# A nanobody against a TfoX/Sxy family protein

The starting design was a 115-residue nanobody, modelled with its binding loops (the CDRs) and one framework face against a helix and neighbouring loops of a TfoX/Sxy family protein from Rhodospirillales.

Target sequence: MARDKTSPLFPGVGPVTEQRLIAVGIGDLAALRKLGAAKAYQRLKFRYDKAVTLNALYGLEAVLLGCHWQAIPSARKDALKKAVRDSERDQGR

Starting nanobody: QVQLVESGGGLVQAGGSLRLSCAASGFTVSSNIMAWYRQAPGKEREWVAAIDSGGGYTKYADSVKGRFTISRDNAKNTVYLQMNSLKPEDTAVYYCYVYYSGSYWGQGTQVTVSA

Backbone model:
């Protein structure tokens, strides 16, 4: 049995989200950190649509900040939503 | 029990082609997201390609896009990585990966591309 004893590719990320990140080209935590939560969320939302909600955006940010999702301030959540909205505007025509 | 066994690596000249195989057991490849990673000497393991559980969605690292193709054969429970137009920069150990109640890696297969 070839069970890998190393750490998960995405410490703090749930198994479904991890699999989806890999499917959309975000292969580990370092890649997620480089891309950022807003852009990662947009890839997930584009591919998985209704199955991906703003909770995924907040969960990704919590992982990158090293905190519990409950500890993200409302102002930070608002900034994340704005970043997503601005990115969608830049891509939308 | 989950196992992934890679094969098909070898030495090839730049511009050549190889097809890597990942034979899976203990789970069904068509029901899981499968990925290839690679690790060059002295570098961290990097994501190369993925194929989703439905099989119609594939994604590639920018460095291999247009040259590599991930595919699967459900009857053989096997995932492939067709590597064309190989470059010395593609030299690495290539690993097959699945998350199935835990992370599972194959043993790796060496690909060496000489100038």
């Amino acid at each position: 049995m070839a069970r890998d004893k190393t750490s998960p590719l995405f410490p703090g990320v749930g198994p479904v989200t991890e699999q989806r990140l890999i499917a959309v080209g975000i292969g580990d935590l370092a890649a997620l950190r480089k891309l950022g939560a807003a852009k990662a969320y947009q890839r997930l939302k584009f591919r998985y649509d209704k199955a991906v909600t703003l909770n995924a955006l907040y969960g990704l940010e919590a992982v990158l900040l090293g905190c519990h999702w409950q500890a993200i301030p409302s102002a930070r959540k608002d900034a994340l939503k704005k970043a997503v909205r601005d990115s969608e505007r830049d891509q939308g025509r | 029990q989950v196992q992934l066994v890679e094969s098909g690596g070898g030495l090839v000249q730049a511009g050549g082609s190889l097809r890597l195989s990942c034979a899976a057991s203990g789970f069904t490849v068509s029901s899981n997201i499968m990925a290839w990673y690679r690790q060059a000497p002295g570098k961290e393991r990097e994501w190369v390609a993925a194929i989703d559980s439905g099989g119609g969605y594939t994604k590639y690292a920018d460095s291999v896009k247009g040259r590599f193709t991930i595919s699967r054969d459900n009857a053989k429970n096997t995932v492939y990585l067709q590597m064309n137009s190989l470059k010395p920069e593609d030299t690495a150990v290539y690993y097959c990966y699945v998350y199935y109640s835990g992370s599972y890696w194959g043993q790796g297969t060496q690909v060496t591309v000489s100038a």

Residues are numbered sequentially along each chain, without an antibody numbering scheme. The nanobody's CDRs covered the target helix running from Pro15 to Val24, and CDR2 also reached the target's Arg47. Framework residues Tyr37, Trp47 and Trp105 lay across the target's loops around Leu9, Gly25 and Gly27.

All structures and effects on binding described here were computed, not measured. Each round made one substitution in the template, meaning the best design up to that point.

## CDR3 at the start of the helix

Round 1 made Tyr99→His in CDR3, where the tyrosine had rested against the target's Pro15 and Gln19. Against the template, predicted binding was equivalent, so tyrosine stayed. Histidine kept the Pro15 contact and hydrogen-bonded to the target's Glu18, with a backbone hydrogen bond to Gln19. These gains may only have offset the loss of the larger ring.

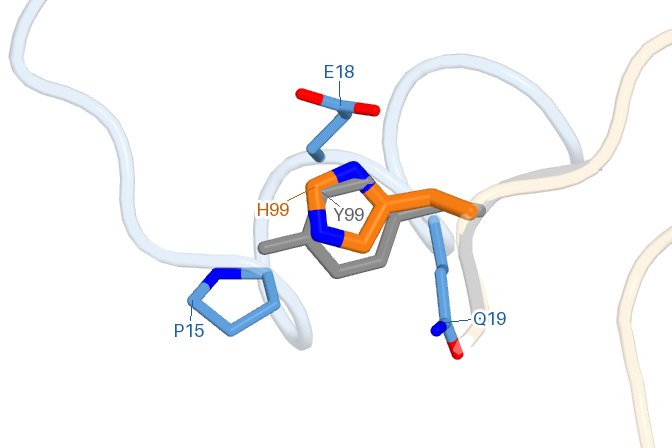
Tyr99→His beside the target's Pro15, Glu18 and Gln19, with the old side chain in gray, the new one in orange and target residues in blue. Only one of the repeated predictions is pictured each time, with dashes for its possible hydrogen bonds; only those that persist from model to model count as bonds in the text.

Round 2 replaced the same tyrosine, over the target's Pro15 and Gln19, with Tyr99→Arg. Binding was predicted to strengthen, and this design became the template. Arginine lay along Pro15, Glu18 and Gln19, made the backbone hydrogen bond to Gln19 and formed a salt bridge with Glu18. Pairing opposite charges probably supplied what histidine's hydrogen bond had not.

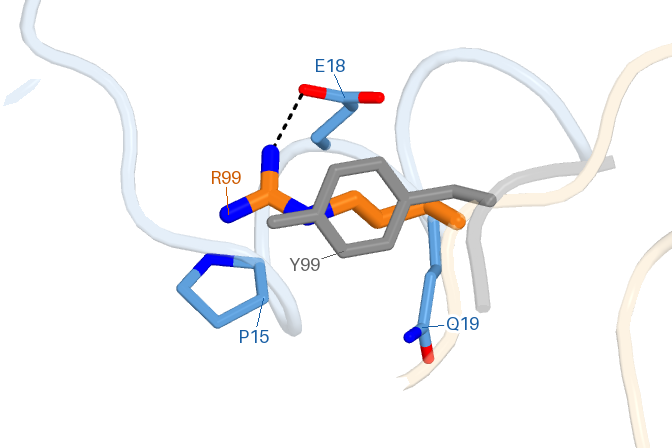
Tyr99→Arg with the target's Pro15, Glu18 and Gln19.

## The middle of the interface and the flank of CDR3

Round 3 evaluated Ala50→Asp in CDR2, where the alanine sat against the target's Ile22. The substitution badly hurt predicted binding and was discarded. The complex could not be modelled reliably, so the new contacts were unknown. A carboxylate pressed against a hydrophobic residue would give up water without gaining a partner, and it may also have lacked room.

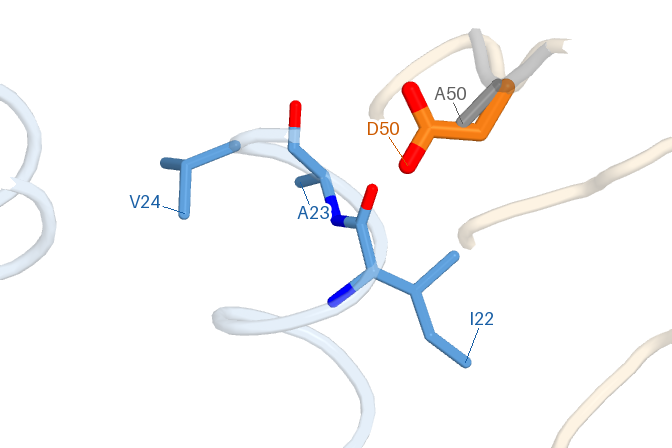
Ala50→Asp laid onto the earlier design's pose, with the target's Ile22, Ala23 and Val24.

Round 4 made Tyr104→Arg in CDR3. This tyrosine had touched the target's Met1 and Arg3 in the starting design, but had no lasting contact in the current template. The variant came out stronger in the prediction and was carried forward, giving a template with Arg99 and Arg104. The new arginine did not consistently reach the target either, so the contacts did not explain the gain.

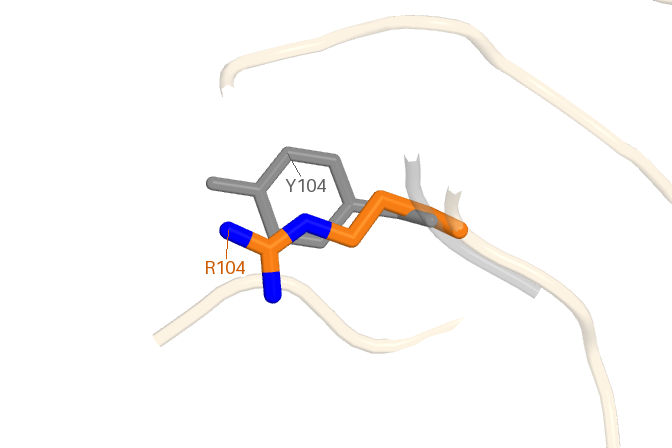
Tyr104→Arg, with no target residue close enough to be drawn.

Round 5 introduced Ala35→Met in CDR1, at an alanine that only grazed the target's Ile22. With this change, binding was expected to weaken greatly, and the template stood. No dependable model of the complex emerged. A light contact need not mean spare room, and the long methionine plausibly crowded the interface.

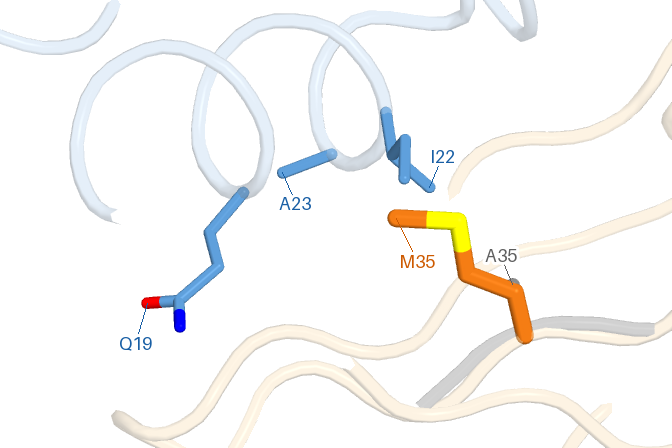
Ala35→Met laid onto the earlier design's pose, with the target's Gln19, Ile22 and Ala23.

## Side chains facing Glu18 and Arg47

Round 6 evaluated Arg99→Leu, replacing the residue that touched the target's Pro15, formed the salt bridge with Glu18 and made a backbone hydrogen bond to Gln19. It severely hurt predicted binding, so arginine stayed. Leucine touched all three residues and kept the backbone bond, but lost the salt bridge. Like the tyrosine and histidine results, this suggested that charge was arginine's advantage.

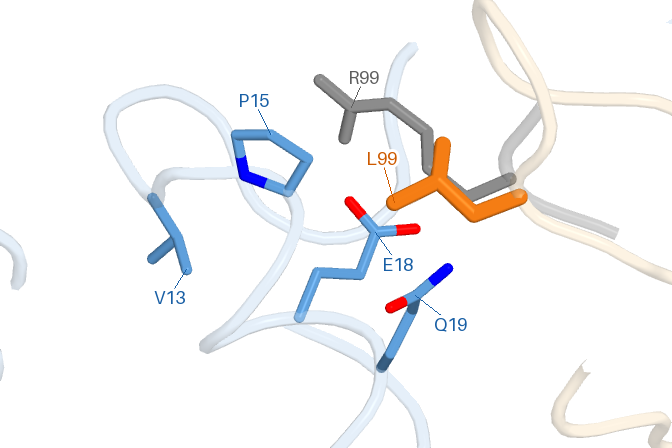
Arg99→Leu with the target's Val13, Pro15, Glu18 and Gln19.

Round 7 made Tyr57→Trp in CDR2, where the tyrosine leaned on the target's Arg47. Compared with the template, modelled binding was weaker, and the variant was set aside. Tryptophan left Arg47 and lay against the target's Ile22 and Ala23 instead. Its bulkier ring may have fitted awkwardly beside the helix.

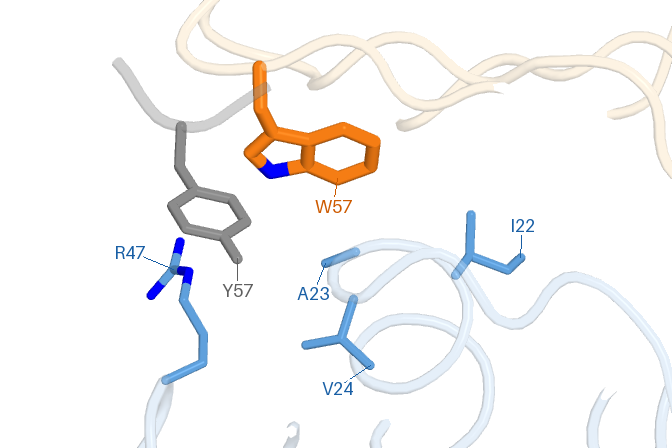
Tyr57→Trp with the target's Ile22, Ala23, Val24 and Arg47.

Round 8 applied Asp52→Ser to the CDR2 residue that formed a salt bridge with the target's Arg47. Binding was predicted to fall sharply, and aspartate was retained. Serine, short and uncharged, found no stable partner on the target. The lost charge pair was the likely cause.

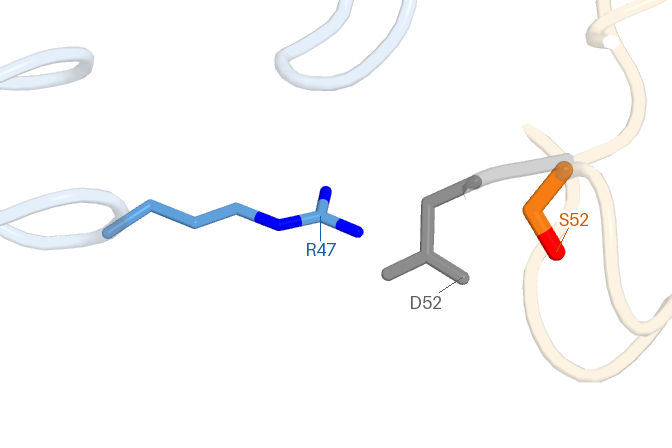
Asp52→Ser with the target's Arg47.

## Around the helix at Ile22

Round 9 evaluated Ala35→Ser, again at the alanine that brushed the target's Ile22. Predicted binding suffered heavily, and alanine stayed. Serine still brushed Ile22, but the nanobody's Ala50 and Tyr97 lost contact with it, and Ile33 lost the target's Ala23. The nanobody's Lys59 gained a contact with the target's Gly25. Even an added hydroxyl seemed to disturb the seating of the helix, which, like the methionine result, suggested a snug, nonpolar site.

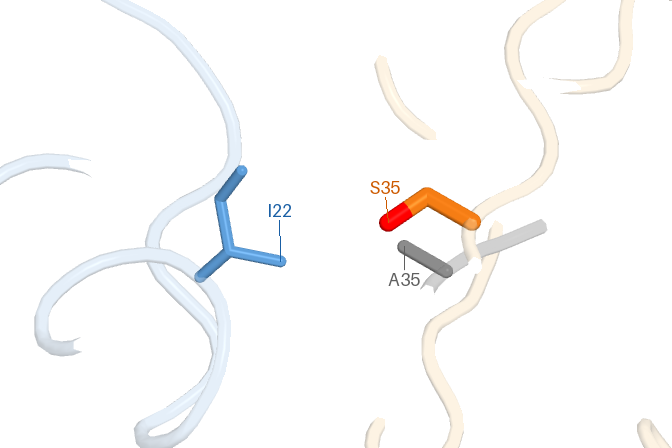
Ala35→Ser with the target's Ile22.

Round 10 made Tyr97→His in CDR3. The tyrosine lay against the target's Leu9 and Ile22 and hydrogen-bonded to Glu18. Relative to the template, computed binding was far weaker, and the change was dropped. Histidine kept only Leu9, apparently too short to span the same site. New contacts elsewhere, including a hydrogen bond from the nanobody's Asp52 to the target's Tyr48, did not compensate.

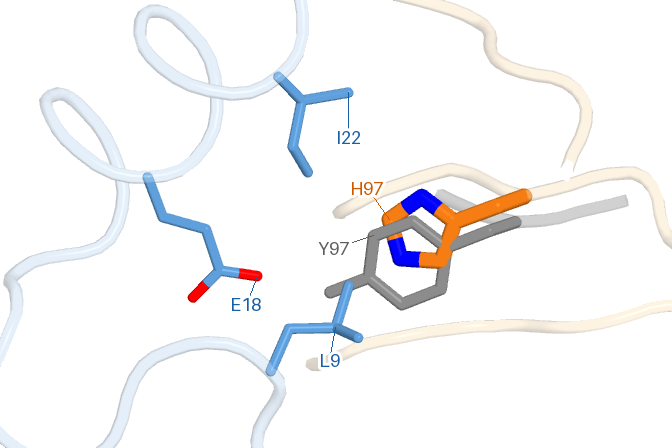
Tyr97→His with the target's Leu9, Glu18 and Ile22.

Round 11 introduced Ile33→Tyr in CDR1, where isoleucine sat on the target's Gln19 and Ala23. Binding was expected to weaken markedly, so the template was unchanged. Tyrosine kept both contacts and added a hydrogen bond to the target's Tyr48. The contacts alone did not account for the loss, though the large ring may have been hard to accommodate.

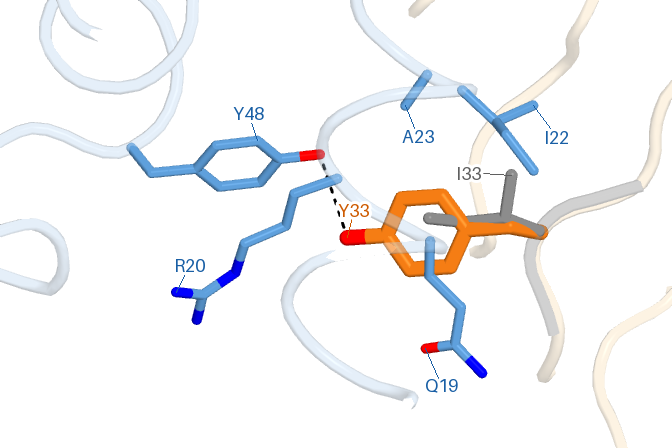
Ile33→Tyr with the target's Gln19, Arg20, Ile22, Ala23 and Tyr48.

## CDR2 and CDR3 on either side of the helix

Round 12 evaluated Tyr57→Met, at the tyrosine beside the target's Arg47. It neither helped nor hurt predicted binding appreciably, and tyrosine stayed. Methionine made no persistent contact. Elsewhere, the nanobody's Ile33 took over from Ala50 in touching the target's Ile22, and its Trp47 engaged the target's Asp28. The ring's contact with Arg47 thus looked dispensable, suggesting that tryptophan's problem had been its bulk or placement.

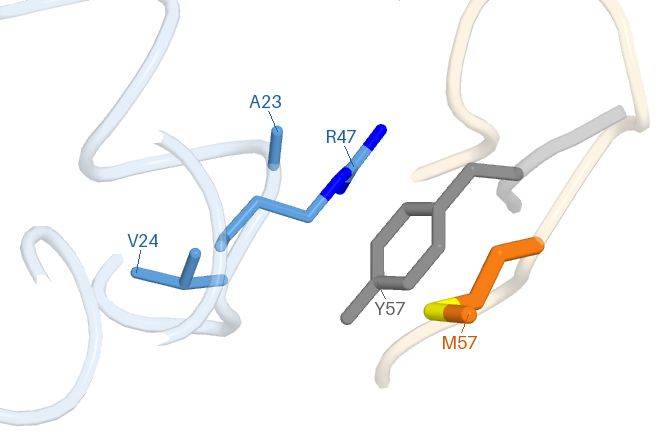
Tyr57→Met with the target's Ala23, Val24 and Arg47.

Round 13 made Tyr97→Leu, replacing the ring that spanned the target's Leu9, Ile22 and Glu18. Against the template, predicted binding was weaker, and leucine was not kept. It only skimmed Leu9 and Ile22 and could not hydrogen-bond to Glu18, although the nanobody's Ser103 now did. That substitute bond, or leucine's nonpolar character, might explain why the loss was smaller than with histidine.

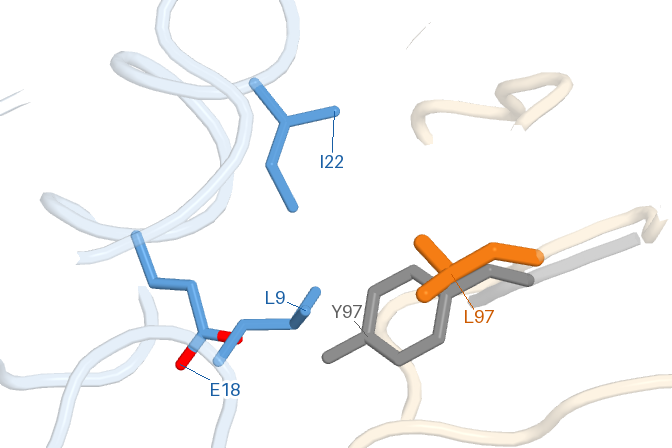
Tyr97→Leu with the target's Leu9, Glu18 and Ile22.

Round 14 applied Asp52→Glu to the salt-bridge partner of the target's Arg47. Binding was predicted to remain about the same, so aspartate stayed. Glutamate preserved the bridge and also touched and hydrogen-bonded to the target's Tyr48. Set beside the serine result, this implied that the negative charge mattered more than the length of the side chain carrying it.

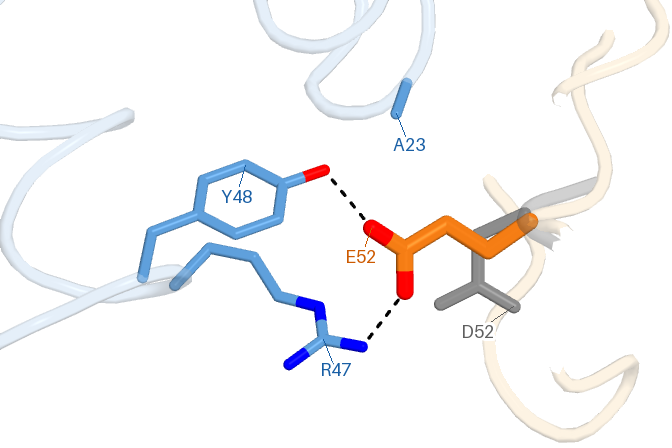
Asp52→Glu with the target's Ala23, Arg47 and Tyr48.

## CDR1 and CDR2 over the end of the helix

Round 15 evaluated Ala50→Leu, at the alanine against the target's Ile22. It greatly hurt predicted binding and was rejected. As with aspartate, no trustworthy arrangement of the complex was found. Since both a charged and a hydrophobic replacement fared badly, lack of space was the simplest shared explanation.

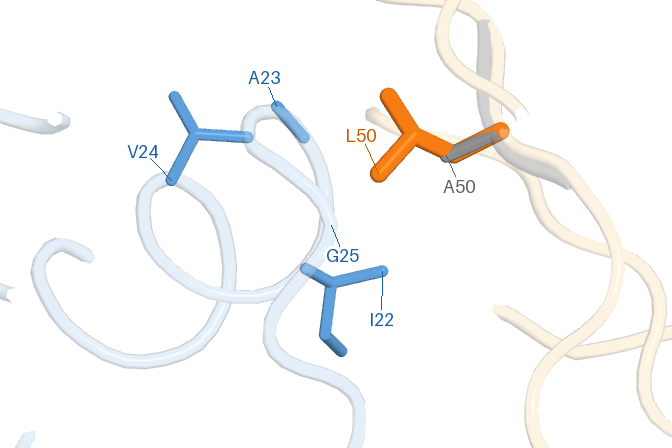
Ala50→Leu laid onto the earlier design's pose, with the target's Ile22, Ala23, Val24 and Gly25.

Round 16 made Ile33→Ser, at the isoleucine covering the target's Gln19 and Ala23. Modelled binding was much weaker than the template's, and isoleucine remained. The nanobody's placement became too uncertain to assign contacts. Serine probably offered too little nonpolar surface to the helix.

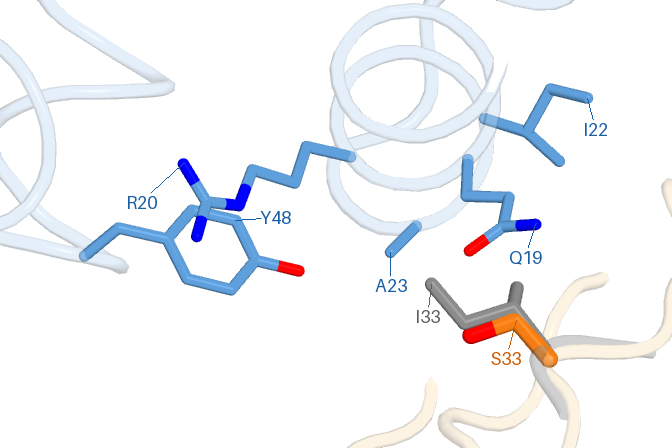
Ile33→Ser laid onto the earlier design's pose, with the target's Gln19, Arg20, Ile22, Ala23 and Tyr48.

Round 17 introduced Lys59→Leu in CDR2, where the lysine lay against the target's Val24. Binding was expected to drop steeply, so lysine was kept. Leucine touched both Ala23 and Val24. The nanobody's Ala50 lost the target's Ile22, while its Glu44 and Trp47 gained bonds to the target's Arg3 and Asp28, respectively. These shifts hinted at altered seating but did not clearly explain so large a loss.

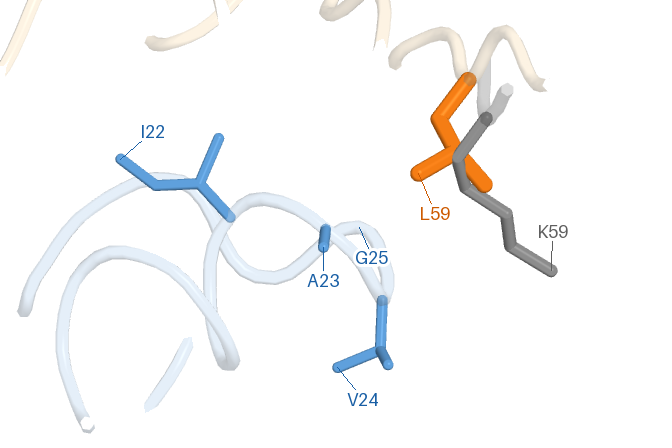
Lys59→Leu with the target's Ile22, Ala23, Val24 and Gly25.

Round 18 evaluated Ile33→Val, again at the isoleucine on the target's Gln19 and Ala23. It helped predicted binding and became the template. Valine kept both contacts, added the target's Ile22 and made a backbone hydrogen bond to Gln19. The nanobody's Asn32, Trp47 and Asp52 also gained hydrogen bonds, to the target's Gln19, Ile22 backbone and Tyr48, respectively. Removing one carbon may have let the helix settle closer, with valine keeping the nonpolar surface that serine lacked while avoiding tyrosine's bulk.

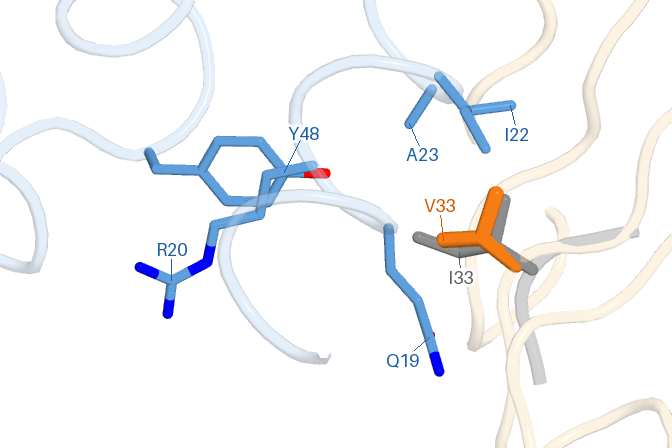
Ile33→Val with the target's Gln19, Arg20, Ile22, Ala23 and Tyr48.

## The assembled interface

The best design overall carried Ile33→Val, Tyr99→Arg and Tyr104→Arg. It was predicted to bind far better than the starting nanobody, and its interface was modelled with confidence.

Final nanobody: QVQLVESGGGLVQAGGSLRLSCAASGFTVSSNVMAWYRQAPGKEREWVAAIDSGGGYTKYADSVKGRFTISRDNAKNTVYLQMNSLKPEDTAVYYCYVRYSGSRWGQGTQVTVSA

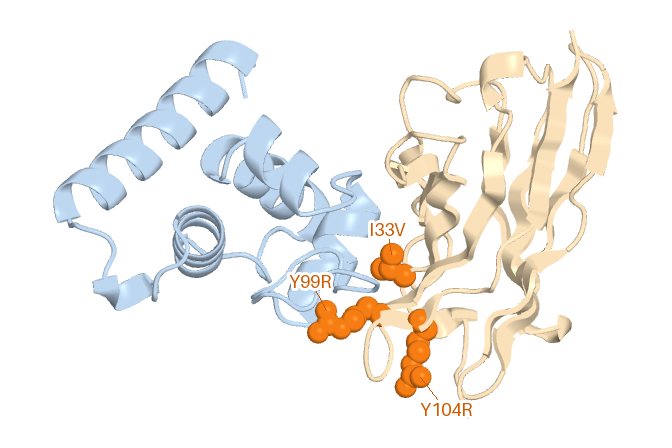
The final complex, with the target in pale blue, the nanobody in pale orange and the side chains that differ from the start as orange spheres.

## What the target wants from a binder

The predictions favored a close nonpolar fit over the target's Ile22 and Ala23, flanked by complementary charges. On the nanobody, that meant alanine at positions 35 and 50 and a compact, branched valine at 33. Arginine at 99 paired with the target's Glu18, and either aspartate or glutamate at 52 paired with its Arg47. Tyrosine at 97 combined nonpolar contact with the target's Leu9 and Ile22 with a hydrogen bond to Glu18.

Lysine was preferred over leucine at 59 and arginine over tyrosine at 104, for reasons the contacts left open. Position 57 accepted tyrosine or methionine. The framework's Tyr37, Trp47 and Trp105 still lay against the target's loops in the final model, but were never varied.

The predictions disfavored large or polar side chains at 33, 35 and 50, removing the charge at 52 or 99, shortening Tyr97 and placing tryptophan at 57. Extra contacts alone were a poor guide, since several variants gained them while predicted binding stayed level or fell.